# Reading the interface of a minibinder against ApaG

The target, protein ApaG from Pseudomonadota: MTTNLIHVSVKTSYITAQSQPVEQRYVYSYTITIANQGDEPAQLISRHWRITDANEKLQEVRGTGVVGEQPVIAPGKSYTYTSGVILETETGIMEGSYQMRSESGIEFDAPIPAFALVPPHAVH

The starting minibinder, 65 residues long: MKLSKKEREKLETLNQYLEILKEKIKEYIKTGDPDIRHEIIAMARFIYIMFFSPNDDELIKNYLI

Computed backbone of the complex, before any changes:
Amino acid sequence: MTTNLIHVSVKTSYITAQSQPVEQRYVYSYTITIANQGDEPAQLISRHWRITDANEKLQEVRGTGVVGEQPVIAPGKSYTYTSGVILETETGIMEGSYQMRSESGIEFDAPIPAFALVPPHAVH
Amino acid sequence: MKLSKKEREKLETLNQYLEILKEKIKEYIKTGDPDIRHEIIAMARFIYIMFFSPNDDELIKNYLI
């Protein structure tokens, strides 16, 4: 039995319309799918982000829930949300974890694999 | 008056997210699934902050990251 198995996947998009490169403002969306592949419900309690820009400046964010919610994700179900981030550089990297609590009361981290924030024109 | 390229791109991007929201609403009507209701609320919040609220980095940092 695999009781605590959370899979996190991420898609990103550069948002040209909200970005202002002359002002060193680069905006991305990220869409995250959190899939409960375990055998009991798990609640997302909080998030921890590490955001590193191209100047190697680190921004850490910790907060309750995601997008104002602490979803309970049942076995075989997923939760998908879209959010946004601002960088002062054209590119960057995000990584982190969600703090989860199973229905049985076990607390564990669901890792968010590091992913790149890259505008479409920066890839050749 | 003609839309600028940047204004057109903003509206086209907004439409893409609105189509996602529309499809989630259709799914919620069919299923009543509370997880889909939560996804609707999250998408609506993202759309408001990104496209309709003041251009305020603190809103994005406090409510989206």

The site on ApaG consists mostly of strands and loops. It offers nonpolar side chains such as Trp49, Val67, Tyr79, Val85 and Ile86, alongside polar or charged ones such as Gln18, Arg25 and Glu69. The binder meets it with three helices and its tail.

All structures and binding outcomes here are computer predictions, with none measured in the laboratory. Each round edits the binder and compares it with the baseline, the best design so far.

## Round 1

Problem: Binder Asp56, in helix 3, has no steady contact with the target. What follows from changing Asp56 to Lys?

Solution: The edit is predicted to improve binding greatly and enters the baseline. Lys56 hydrogen bonds to target Gln18. That bond may outweigh the nearby positive charge of target Arg25, and the loss of some packing by binder Met50 and a backbone hydrogen bond by binder Leu64.

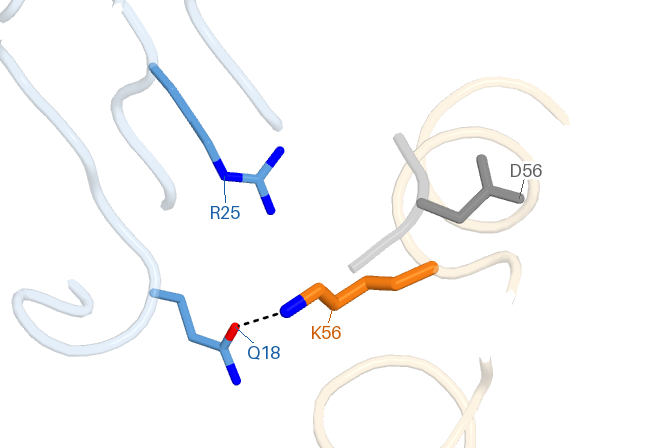
Asp56 to Lys, with the old side chain gray, the new one orange, and target Gln18 and Arg25 blue. Each close-up shows one of several predicted models, with close polar atoms joined by dashes; a bond that most other predictions lack is treated as absent in the text.

## Round 2

Problem: In helix 2, binder Phe51 only grazes target Gln18. How does Phe51 to His fare?

Solution: By the model, the variant is far less likely to bind, so the baseline stands. No reliable bound arrangement emerges. So faint a contact does not explain this, though Phe51 may support the binder's own fold.

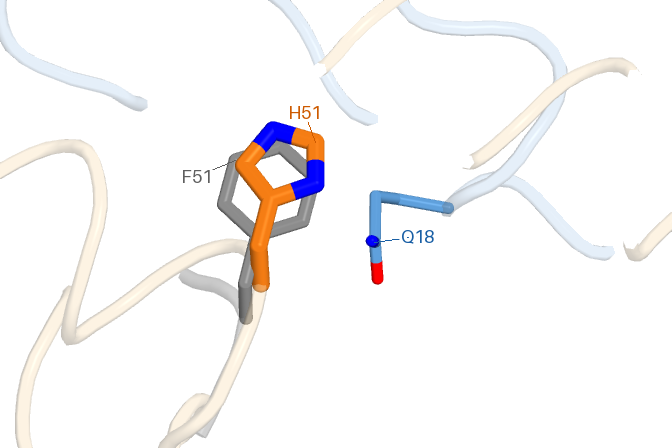
Phe51 to His beside target Gln18.

## Round 3

Problem: Binder Lys24, in helix 1, brushes target Thr80, while Met50, in helix 2, makes a backbone hydrogen bond to target Gln18. What do Lys24 to Gln and Met50 to Leu do together?

Solution: They are predicted to impair binding severely, and neither is kept. The model cannot place the binder with confidence. Branched leucine might fit less well than flexible methionine, but either edit could be responsible.

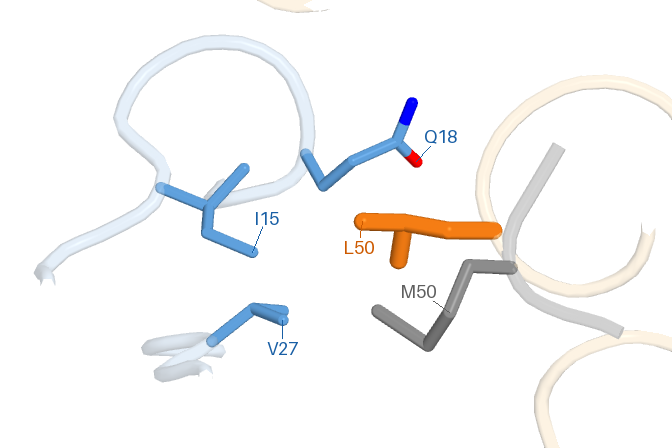
Met50 to Leu with target Ile15, Gln18 and Val27.

## Round 4

Problem: The ring of binder Phe46, in helix 2, rests on target Ser29, Thr82 and Ser83. How does Phe46 to Asn suit these polar neighbors?

Solution: It is predicted to be highly damaging, and Phe46 stays. The complex becomes uncertain. Small polar residues on strands can form a flat shelf, which a broad ring probably covers better than a short amide.

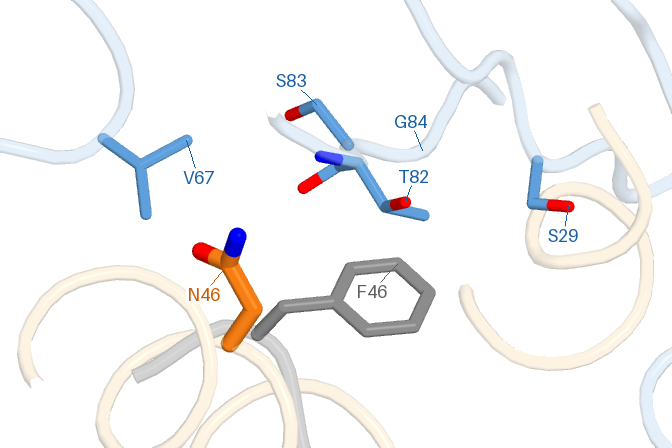
Phe46 to Asn, laid onto the baseline's pose, with target Ser29, Thr82 and Ser83.

## Round 5

Problem: Binder Glu39, in helix 2, lies against target Tyr79 and Thr80 and hydrogen bonds to the latter's backbone. What is the effect of Glu39 to Tyr?

Solution: Binding becomes much less likely, by the model, and the edit is dropped. There is no dependable structure to inspect, but a rigid ring plausibly cannot reproduce glutamate's bond to the strand.

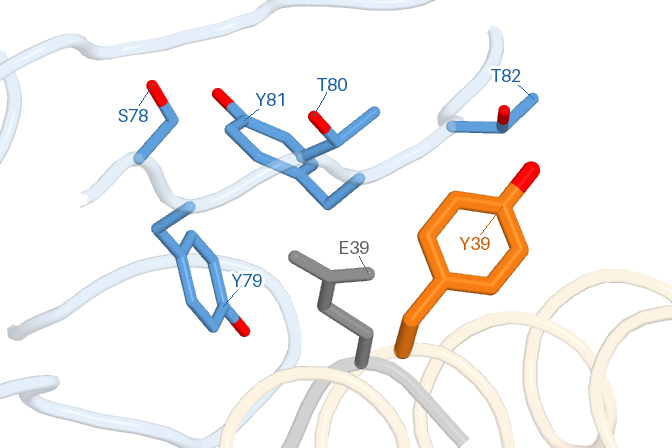
Glu39 to Tyr along target Ser78 through Thr82.

## Round 6

Problem: Binder Asp35, in helix 2, skims target Val72, Ile73 and Lys77 through Tyr79. Binder Ile60, in helix 3, sits on target Val85 and Ile86. What comes of Asp35 to Tyr with Ile60 to Met?

Solution: The pair is predicted to impair binding sharply, leaving the baseline as it is. No convincing complex forms in the model. Tyrosine may be too bulky, or methionine may fit its patch poorly; the two effects cannot be separated.

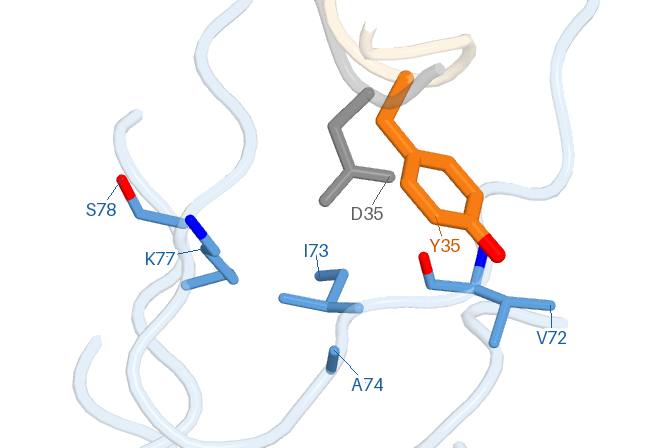
Asp35 to Tyr near target Val72, Ile73, Lys77 and Ser78.

## Round 7

Problem: Binder Phe46 covers target Ser29, Thr82 and Ser83. The binder's last residue, Ile65, nestles against target Trp49, Ile51, Val61 and Val85, with backbone hydrogen bonds to target Tyr30, Arg47 and Trp49. What happens with Phe46 to Val and Ile65 to Gln?

Solution: This variant is far less likely to bind, by the model, and is set aside. Its placement is unresolved. Both edits probably weaken nonpolar packing, one through size and one through polarity, in unknown shares.

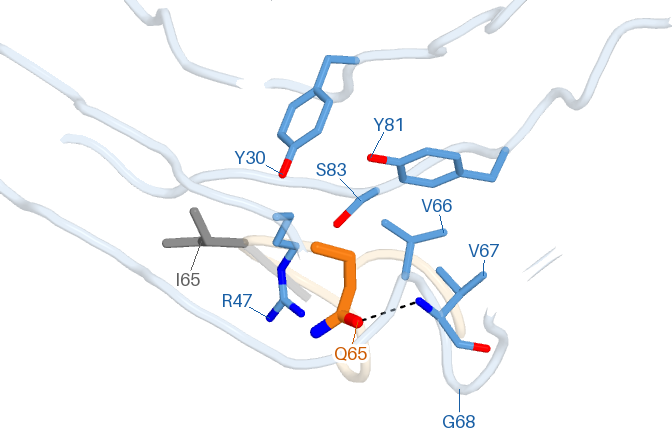
Ile65 to Gln with target Tyr30, Arg47 and Val67.

## Round 8

Problem: In helix 3, binder Asp57 forms a salt bridge with target Arg25 and leans on target Ile86. What does Asp57 to Pro do?

Solution: The edit is predicted to be very damaging, so Asp57 remains. The model settles on no clear complex. Proline removes the charge that pairs with arginine and restricts the backbone, and either change could matter.

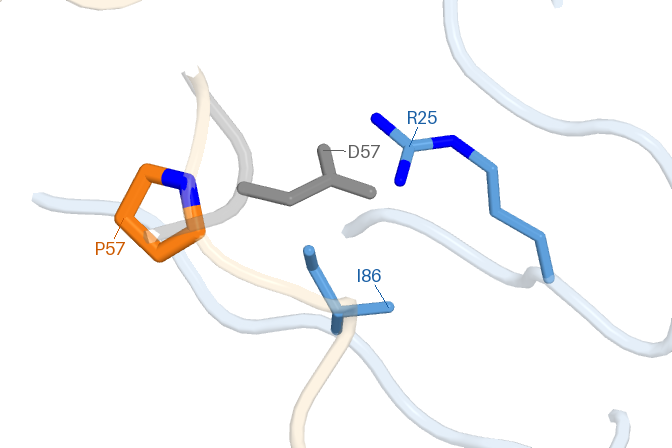
Asp57 to Pro, overlaid on the baseline's pose, with target Arg25 and Ile86.

## Round 9

Problem: Binder Lys10, in helix 1, lightly touches target Ala17 and Gln18, and binder Asp33, in a loop, forms a salt bridge with target Lys77. How do Lys10 to Phe and Asp33 to Pro fare?

Solution: Together they are predicted to be advantageous, and both join the baseline. Phe10 still makes only faint contact and Pro33 loses the salt bridge, but binder Glu9 now meets target Thr16 and binder His38 meets target Pro71. Proline may steady the loop, although neither edit can be credited alone.

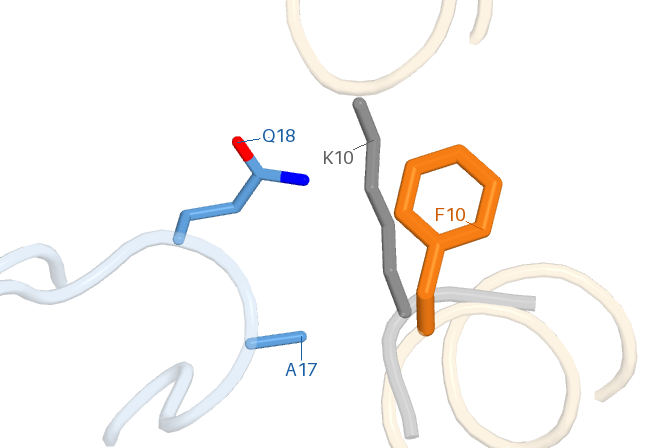
Lys10 to Phe beside target Ala17 and Gln18.

## Round 10

Problem: Binder Lys56 hydrogen bonds to target Gln18, and binder Ile65 occupies the nonpolar patch around target Trp49. What results from Lys56 to Leu plus Ile65 to Glu?

Solution: The combination is predicted to impair binding heavily and is discarded. No trustworthy arrangement is found. Leucine cannot make lysine's side-chain hydrogen bond, and glutamate brings charge to an oily surface, so both may contribute.

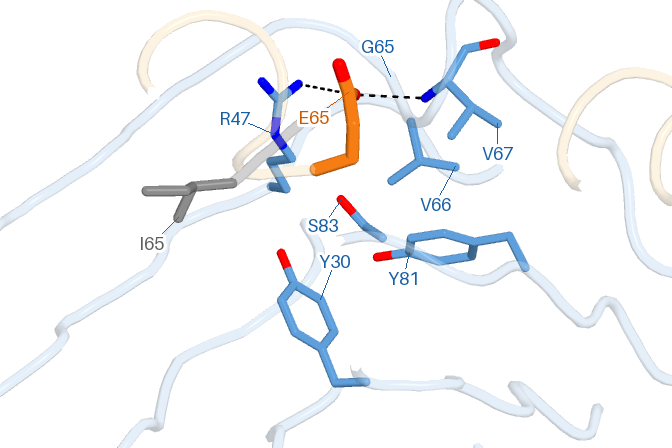
Ile65 to Glu with target Tyr30, Arg47 and Val67.

## Round 11

Problem: Binder Asp35 has only glancing contact with target Val72, Lys77, Ser78 and Tyr79. What about Asp35 to Leu?

Solution: By the model, this design is more likely to bind, and it becomes the baseline. Leu35 packs against target Ile73 and Tyr79, whose hydrophobic surfaces probably suit it better than they suit a carboxylate. The earlier tyrosine is bulkier and comes with a second edit, so it does not contradict this reading.

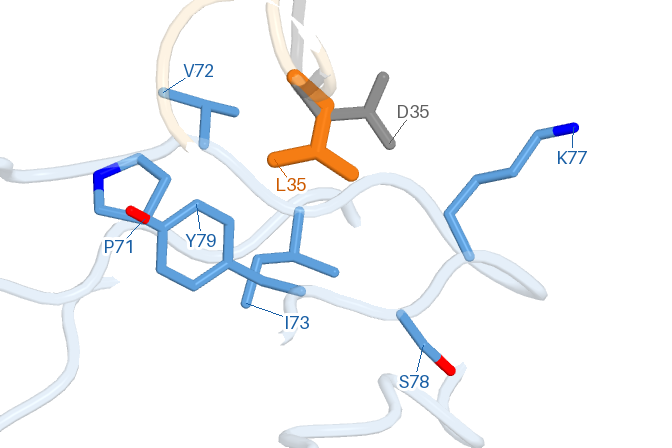
Asp35 to Leu near target Ile73, Lys77 and Tyr79.

## Round 12

Problem: In the updated baseline, binder Phe46 still lies across target Ser29, Thr82 and Ser83. How does Phe46 to Asn behave in this setting?

Solution: Once more it is predicted to be highly damaging and is not kept. The binder again lacks a reliable placement, suggesting that gains elsewhere cannot replace the ring's packing.

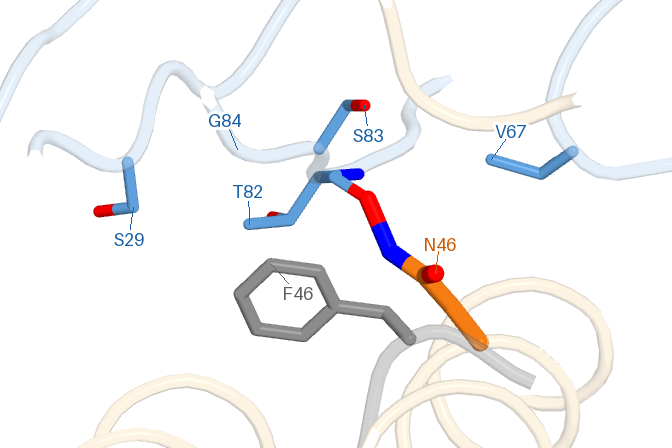
Phe46 to Asn with target Ser29, Val67, Thr82 and Ser83.

## Round 13

Problem: Binder Glu39 retains its packing against target Tyr79 and Thr80 and its bond to the target backbone. What follows from Glu39 to Pro?

Solution: The variant is much less likely to bind, by the model, so Glu39 stays. The bound structure is in doubt. Proline may distort helix 2, but tyrosine's similar result points to the lost hydrogen bond as a possible shared cause.

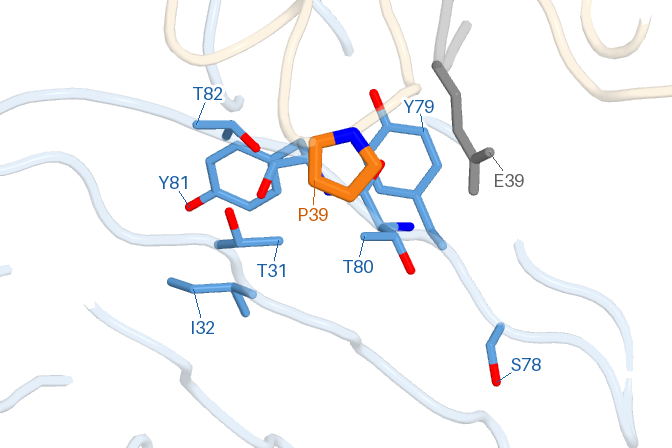
Glu39 to Pro, laid onto the baseline's pose, near target Tyr79 and Thr80.

## Round 14

Problem: Binder Ile60 presses against target Val85 and Ile86. What does Ile60 to Ser change?

Solution: It is predicted to impair binding, and the baseline holds. Ser60 only grazes target Ile86, probably being too small and polar to cover the patch. Binder Lys56, Asp57 and Tyr63 also lose contacts, although binder Met50 regains its packing against target Val27.

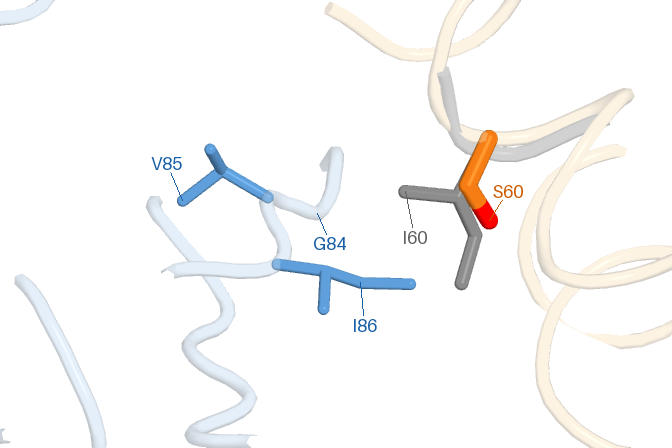
Ile60 to Ser facing target Gly84, Val85 and Ile86.

## Round 15

Problem: Binder Met43, in helix 2, just reaches target Thr82. How does Met43 to Thr compare?

Solution: The edit is predicted to be tolerated, with essentially no change, and the baseline keeps Met43. Thr43 has no steady target contact, which suggests that methionine's light touch contributes little.

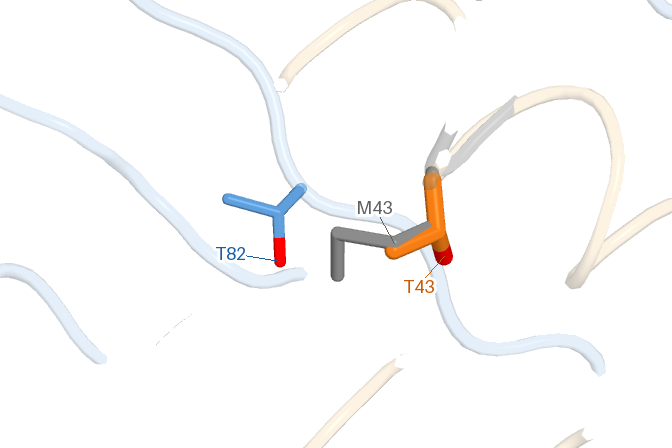
Met43 to Thr beside target Thr82.

## Round 16

Problem: Binder His38, in helix 2, hydrogen bonds to target Glu69, rests against target Pro71 and Tyr79, and makes a backbone hydrogen bond to that tyrosine. What is the effect of His38 to Val?

Solution: The variant is about as likely to bind, by the model, and His38 is retained. Val38 packs against target Glu69 and Tyr79, perhaps offsetting the missing hydrogen bonds and contacts lost by binder Ile41 and Tyr63.

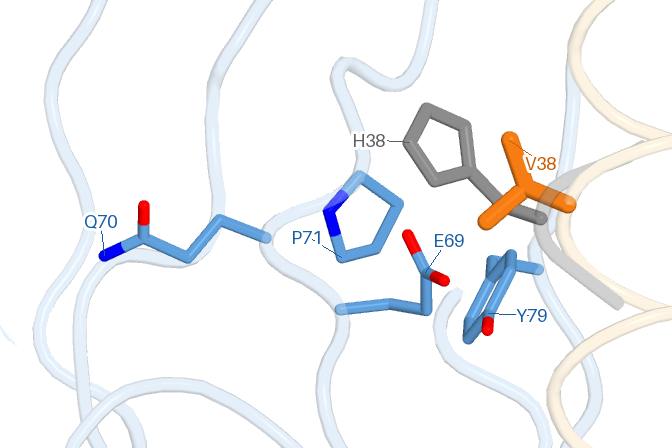
His38 to Val with target Glu69, Pro71 and Tyr79.

## Round 17

Problem: Binder Phe51 remains in faint contact with target Gln18. What happens with Phe51 to Leu?

Solution: This edit is predicted to impair binding greatly and is left out. The model yields no secure complex, and target contacts do not explain why. Since neither histidine nor leucine substitutes, the binder's fold may need a large nonpolar ring here.

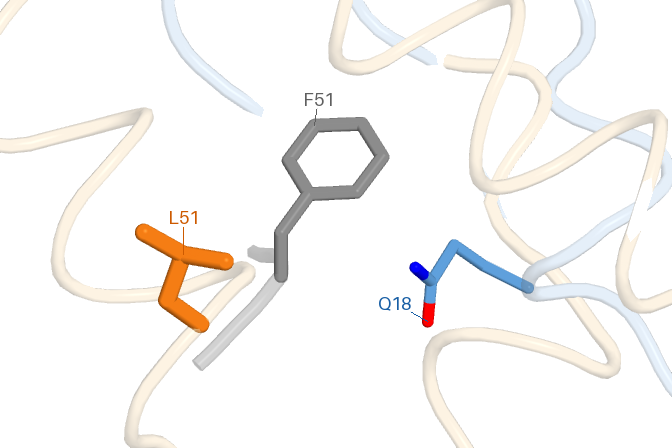
Phe51 to Leu, overlaid on the baseline's pose, beside target Gln18.

## Round 18

Problem: Binder Phe10 brushes Ala17 and Gln18 in a short target helix. How does Phe10 to Asn fare?

Solution: The edit is predicted to improve binding and is carried forward. Asn10 packs against target Ala17 and hydrogen bonds to target Gln18. A compact amide seems to fit this polar edge more closely than lysine or phenylalanine.

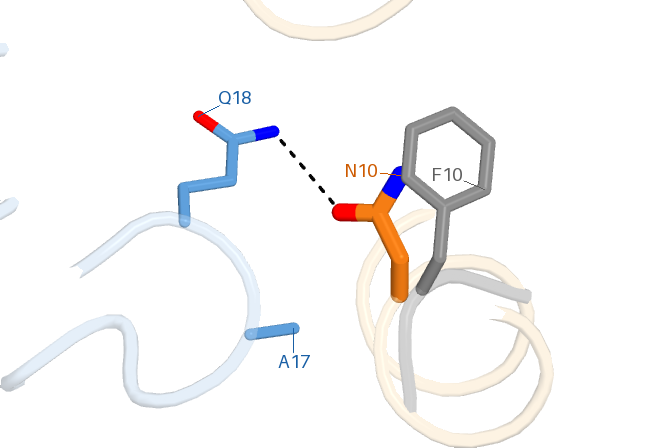
Phe10 to Asn with target Ala17 and Gln18.

## The resulting design and what ApaG favors

The design from round 18 ranks best. It carries Lys10 to Asn, Asp33 to Pro, Asp35 to Leu and Asp56 to Lys. By the model, it is far more likely to bind than the start, and its interface is predicted with confidence.

Its sequence: MKLSKKERENLETLNQYLEILKEKIKEYIKTGPPLIRHEIIAMARFIYIMFFSPNKDELIKNYLI

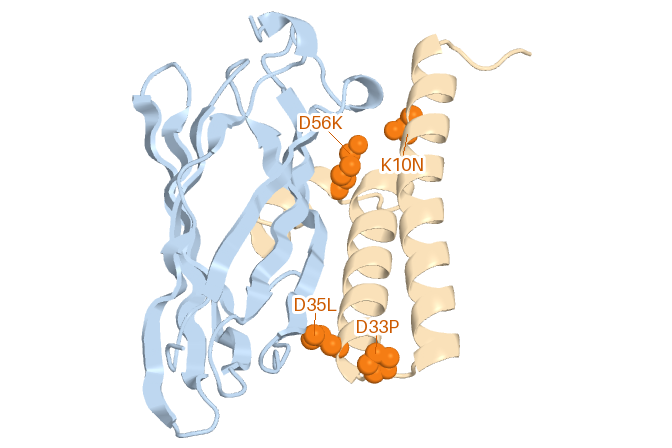
The final complex, with the target pale blue, the binder pale orange and side chains that differ from the start as orange spheres.

Along binder helix 2, the predictions favor leucine at 35 against target Ile73 and Tyr79, glutamate at 39 bonding to the backbone of target Thr80, and a broad ring at 46 over target Ser29, Thr82 and Ser83. Further along, they favor aspartate at 57 opposite target Arg25 and isoleucine at 60 on target Val85 and Ile86. A hydrophobic residue at 65 also seems preferred, though that evidence comes only from paired edits. Target Gln18 is best served by hydrogen-bonding partners, here binder Asn10 and Lys56.

Binder positions 38 and 43 appear to allow some freedom. The predictions argue against small polar residues at 46 or 60, tyrosine at 39, proline at helical positions 39 or 57, and replacing binder Phe51, however little it touches the target.